The starting design is a 63-residue minibinder with three helices, set against a mostly helical face of a DUF4443 domain-containing protein from Candidatus Naiadarchaeales.

Target sequence: MKTLSAPSFANFSDYDLVKALLLISSEPLGRNQLMKKLELTEASTRSLMKKLAAAKFVKTTTKGISLNSAGAGFVNKIKGVLSGPVQINYGNFSIAFRIVNAASMVSVGLEQRDSAIRAGAAGCLVLVYRGNRLILPGGEGMENVYIDIFNGVSQNFKLAEGDAVIVAFANAKRHAEIGAWAAAKTLLLAKNI

Starting binder sequence: DDDDESSEERRARFKEKAEKYFELLQEDDFEGLEEFDDLDFEDDEDLLEIFVDAAFRYYIFGV

All structures here are modeled, so every effect on binding is a prediction rather than a measurement.

From the binder's first two helices, Tyr21, Phe22, Leu25 and Phe30 cover the target between Lys50 and Lys56, while the loop residue Asp28 forms a salt bridge with target Lys51. Binder helix 3 runs past target Ala70, Phe74 and Ile78 toward Leu188 and Leu189, pairing its Asp53 with target Lys77. Each mutant is built on the incumbent, the best binder so far.

## Mutant 1: F30L, D53G

With F30L and D53G, predicted affinity decreases sharply. Binder Phe30 lies against target Lys50 and Ala54, and Asp53 pairs with target Lys77, but the mutant cannot be placed reliably. Glycine removes that charge and may loosen helix 3, though the smaller leucine could also contribute.

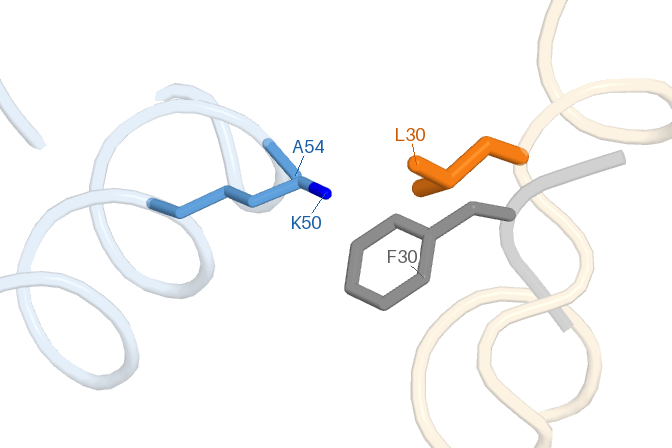
F30L beside target Lys50 and Ala54, with the old side chain gray, the new one orange and target residues blue. Dashes in these pictures mark polar contacts in a single prediction; the discussion ignores those that don't recur across predictions.

## Mutant 2: L25Y, F61W

Combining L25Y and F61W is expected to hurt. Tyr25 keeps leucine's contacts and adds a hydrogen bond to the backbone of target Lys51. Trp61 trades target Leu188 for Asn192. The bulkier rings may fit less comfortably despite the added bond.

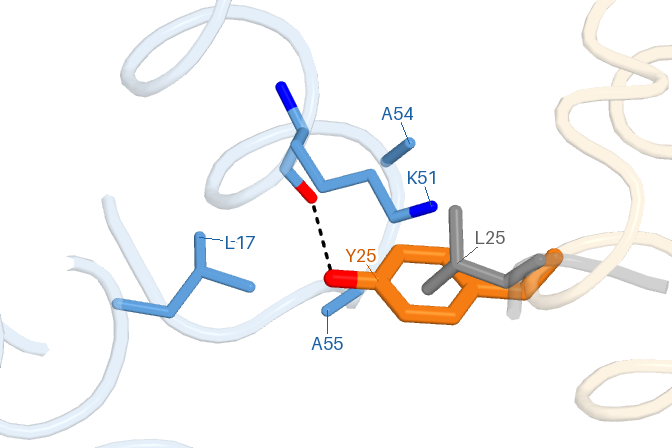
L25Y among target Leu17, Lys51, Ala54 and Ala55.

## Mutant 3: F22L, D28I

F22L with D28I is far less likely to bind, by the model, and yields no dependable pose. The substitutions remove a ring resting on target Ala55 and the charge that pairs with target Lys51. Either loss could unsettle this end of the interface.

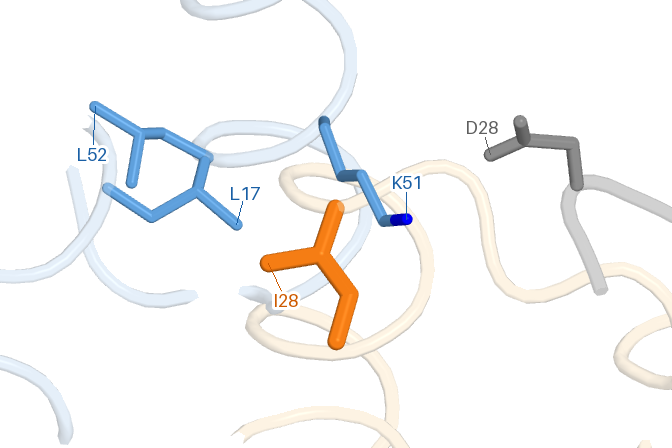
D28I overlaid on the earlier pose, near target Leu17, Lys51 and Leu52.

## Mutant 4: L48F, F56D

L48F and F56D bring a large decrease in predicted affinity. The binder relocates: position 48 leaves target Ser69 and Ala70 for Met142 and Val145, and Asp56 hydrogen-bonds to target Tyr146. A carboxylate is probably costly to bury where Phe56 meets target Phe74 and Ile78.

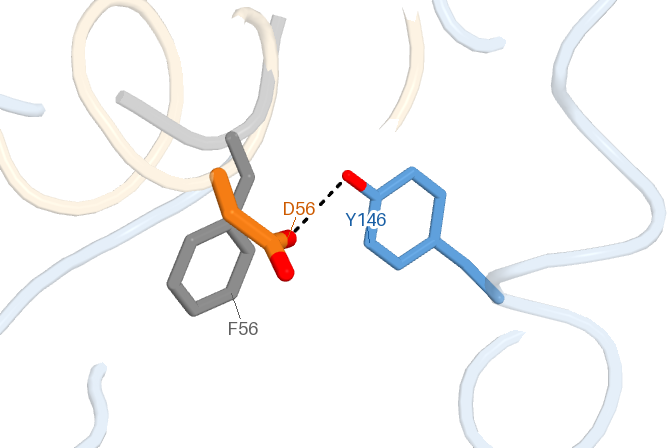
F56D near target Tyr146, with the old binder overlaid on the new pose.

## Mutant 5: D3E, F30Y

Together, D3E and F30Y are expected to help, and this mutant becomes the incumbent. Position 3 has no lasting target contact either way, and Tyr30 rests on target Lys50 and Ala54 just as phenylalanine does. The gains lie elsewhere: binder Phe51 reaches target Ala55, Ile60 reaches target Leu17, and Tyr59 hydrogen-bonds to the backbone of target Lys51. The binder may settle more snugly, but neither substitution can be credited alone.

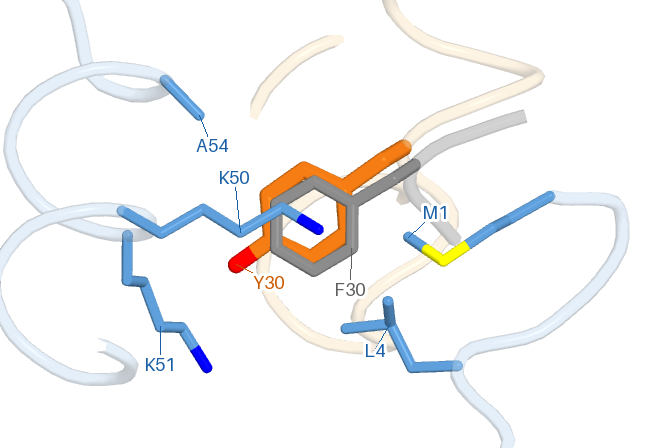
F30Y with target Met1, Leu4, Lys50, Lys51 and Ala54.

## Mutant 6: Q26K, V52H

After Q26K and V52H, predicted affinity decreases. Position 26 still only grazes target Lys51. His52 adds hydrogen bonds to the backbone of target Ala70 and Phe74, yet binder Leu25 loses target Ala54 and Leu48 loses target Ser69. Histidine may be too large for the close approach that valine makes at target Gly73.

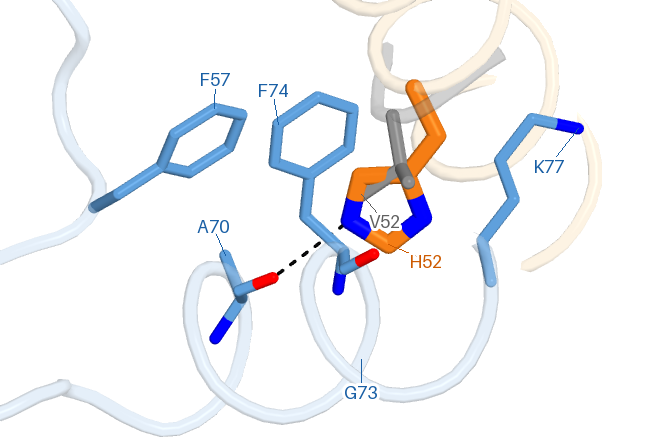
V52H facing target Phe57, Ala70, Gly73, Phe74 and Lys77.

## Mutant 7: L33E, F56M

L33E plus F56M is expected to hurt badly. The pose changes, with position 56 leaving target Phe74, Lys77 and Ile78 for Met142 and Tyr146, and position 33 losing its faint contact with target Ala54. Flexible methionine may replace the ring poorly, or glutamate may disturb the binder's own packing.

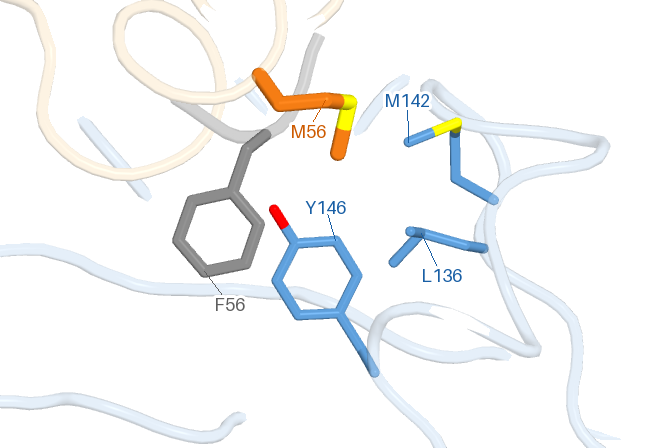
F56M near target Leu136, Met142 and Tyr146, with the old binder overlaid on the new pose.

## Mutant 8: Y21H, D29E, L33F

Carrying Y21H, D29E and L33F, the design is less likely to bind, by the model. His21 hydrogen-bonds to the target backbone at Ala55 instead of Ala54, Phe33 brushes target Lys56, and position 29 stays unengaged. The pose shifts, giving binder Asp37 a salt bridge to target Lys56. That apparently fails to offset losses that include the bridge from Asp28 to target Lys51.

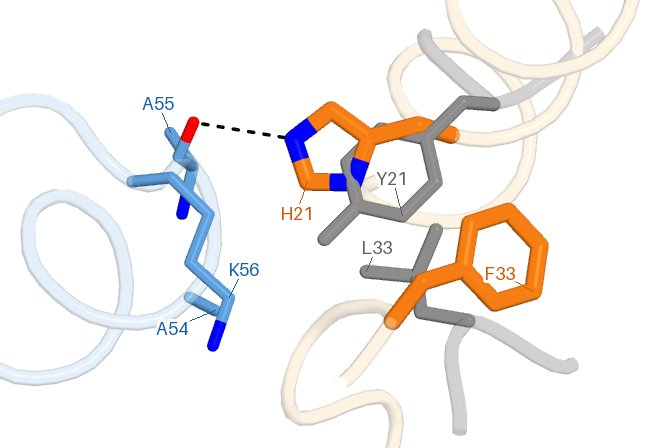
Y21H and L33F beside target Ala54, Ala55 and Lys56.

## Mutant 9: L25I, L48V

L25I and L48V decrease predicted affinity. Ile25 keeps the same target partners, whereas Val48 loses target Ser69 and scarcely reaches Ala70. Valine's shorter reach is a plausible cause, although the far end of helix 3 also loses target Leu17 and Trp181.

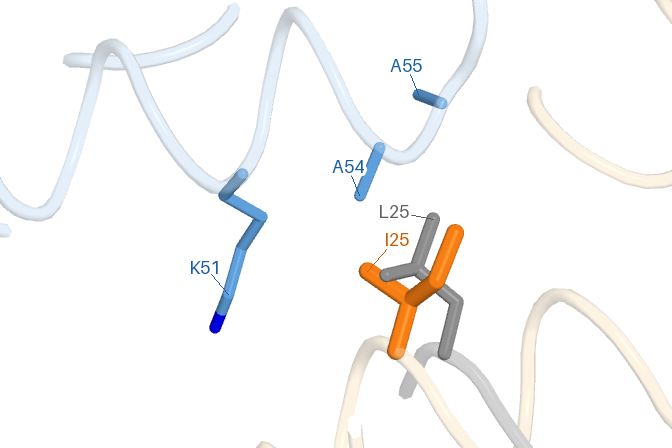
L25I against target Lys51, Ala54 and Ala55.

## Mutant 10: Y21F, D28G

The pair Y21F and D28G is expected to hurt. Phe21 still touches target Lys56 but has no hydroxyl to bond with the backbone of target Ala54. Gly28 gives up the salt bridge to target Lys51, and binder Tyr59 loses its bond to that residue's backbone. Weaker anchoring around this lysine may be responsible.

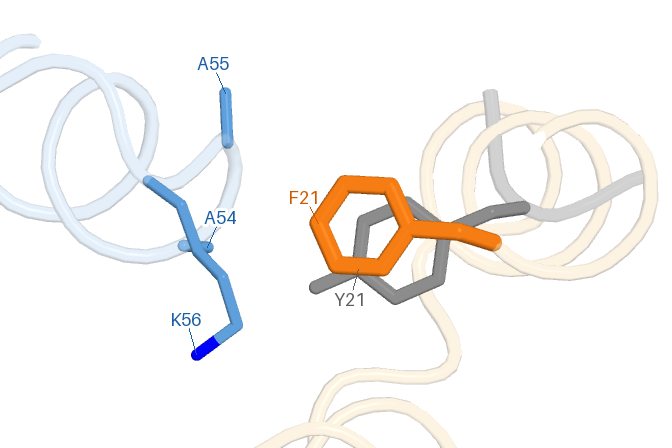
Y21F next to target Ala54, Ala55 and Lys56.

## Mutant 11: Y21G, V52Q

With Y21G and V52Q, binding is much less likely, by the model, and no trustworthy pose emerges. Glycine removes the side chain that meets target Ala54 and Lys56 and may weaken helix 1. Glutamine's polar amide probably suits target Ala70, Gly73 and Phe74 less well than compact valine.

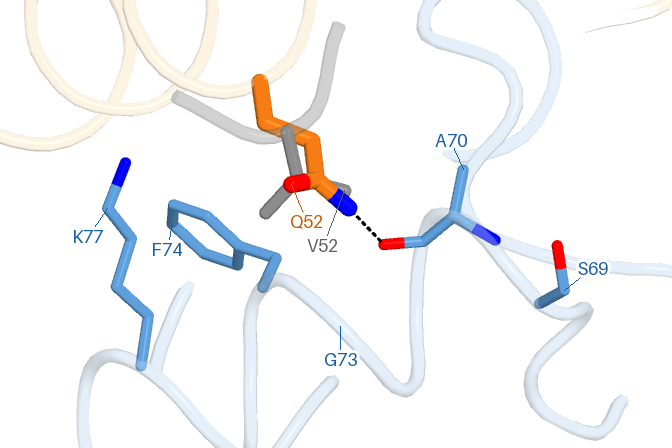
V52Q with target Ser69, Ala70, Gly73, Phe74 and Lys77.

## Mutant 12: Q26M, Y59I

Q26M and Y59I increase predicted affinity, and both pass into the incumbent. Met26, like glutamine, only skims target Lys51. Ile59 gives up tyrosine's bond to that lysine's backbone and sits against target Phe57 and Phe74, while binder Ile60 moves from target Leu17 and Val18 to Trp181 and Lys185. A better nonpolar fit may outweigh the lost hydrogen bond, though Met26 could also contribute.

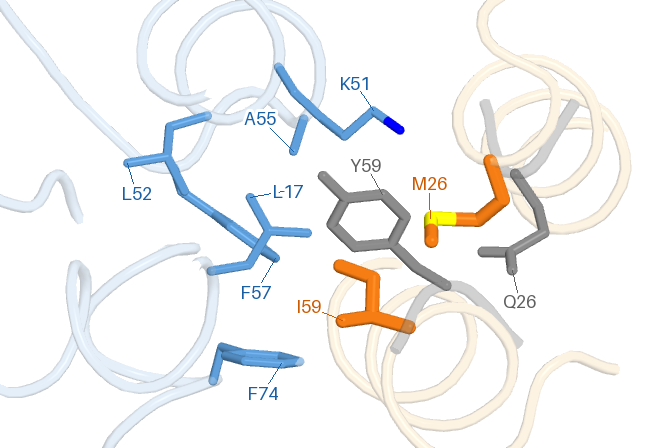
Y59I and Q26M among target residues including Lys51, Ala55, Phe57 and Phe74.

## Mutant 13: D28P, L48R

Introducing D28P and L48R is expected to hurt. Arg48 keeps leucine's partners and adds a hydrogen bond to target Ser69. Pro28 touches target Phe9 instead of pairing with Lys51, and binder Tyr30 loses target Lys50. The missing salt bridge may matter more than the new bond.

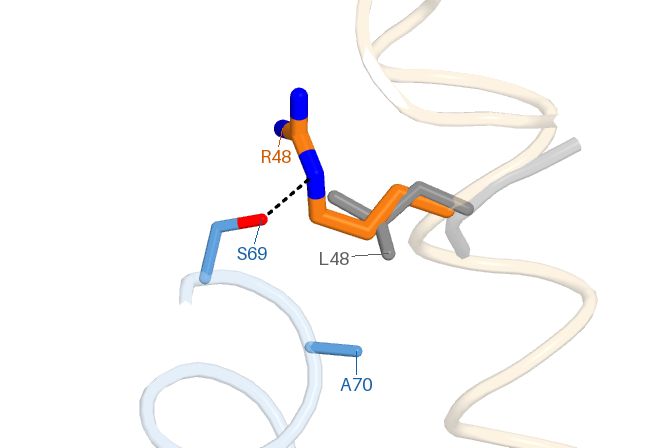
L48R beside target Ser69 and Ala70.

## Mutant 14: Y21P, L33I, L48M

For Y21P, L33I and L48M, predicted affinity decreases steeply. Ile33 and Met48 preserve the leucines' contacts, but Pro21 loses target Ala54 and Lys56, and neighboring Phe22 leaves target Ala55. Proline cannot donate a backbone hydrogen bond and plausibly distorts helix 1.

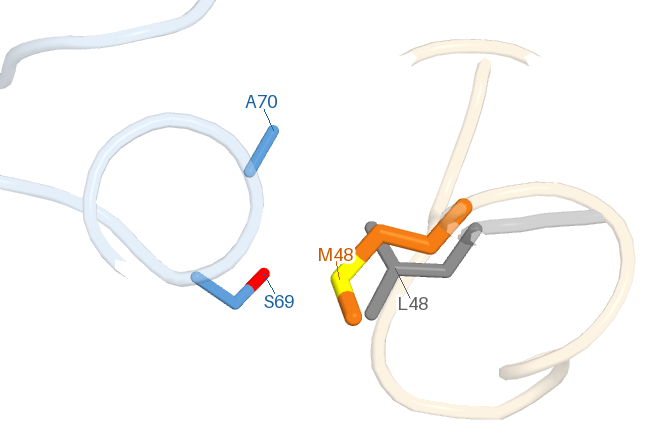
L48M against target Ser69 and Ala70.

## Mutant 15: Y21M, E23K, F61L

Y21M, E23K and F61L make binding more likely, by the model, and all three join the incumbent. Met21 lies against target Ala55 and Lys56 without tyrosine's hydrogen bond, so that bond appears dispensable. Leu61 retains target Leu188 and Leu189 and adds Asn192, while position 23 stays off the interface. Binder Phe22 also gains target Phe57, and Phe36 makes a backbone hydrogen bond to target Lys56. Each substitution's share is unresolved.

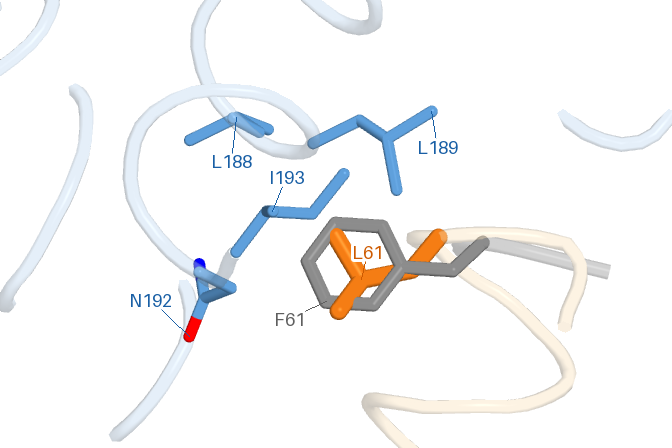
F61L with target Leu188, Leu189, Asn192 and Ile193.

## Mutant 16: D28E, Y30E, F56Q

The combination of D28E, Y30E and F56Q is expected to hurt greatly. Glu28 turns to target Phe9, and Glu30 takes over the bridge to target Lys51 at the expense of tyrosine's packing. Gln56 merely brushes target Phe74 and Lys77, losing Ile78 and Val81. A relocated charge pair probably cannot make up for the missing rings.

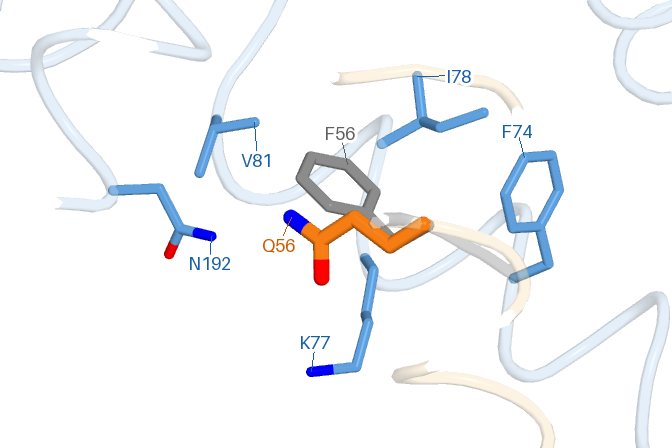
F56Q near target Phe74, Lys77, Ile78, Val81 and Asn192.

## What the predictions favor

The overall best is mutant 15, carrying D3E, Y21M, E23K, Q26M, F30Y, Y59I and F61L. By the model, it has a confidently placed interface and is far more likely to bind than the start.

Final binder sequence: DDEDESSEERRARFKEKAEKMFKLLMEDDYEGLEEFDDLDFEDDEDLLEIFVDAAFRYIILGV

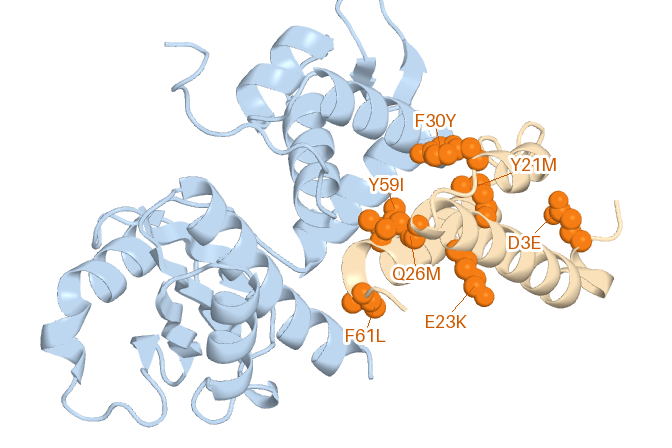
The final complex, with the target pale blue, the binder pale orange and side chains that differ from the start as orange spheres.

The predictions favor a largely nonpolar face on binder helix 3: leucine at 48 against target Ser69 and Ala70, compact valine at 52 over target Gly73, and phenylalanine at 56 by target Ile78. Aliphatic side chains suit binder positions 59 to 61, which span target Phe57, Phe74, Trp181 and Leu188. Across target Lys50 to Lys56, the favored binder has methionine at 21, leucine at 25 and aromatic rings at 22 and 30. Its Asp28 and Asp53 pair with target Lys51 and Lys77, respectively.

Because substitutions always come in groups, these preferences remain inferences. The predictions argue against replacing binder Asp28 or Phe56, shortening Leu48, placing larger polar residues at 52, or putting glycine or proline in the contacting helices. They favor preserving close packing and the existing salt bridges over adding hydrogen bonds.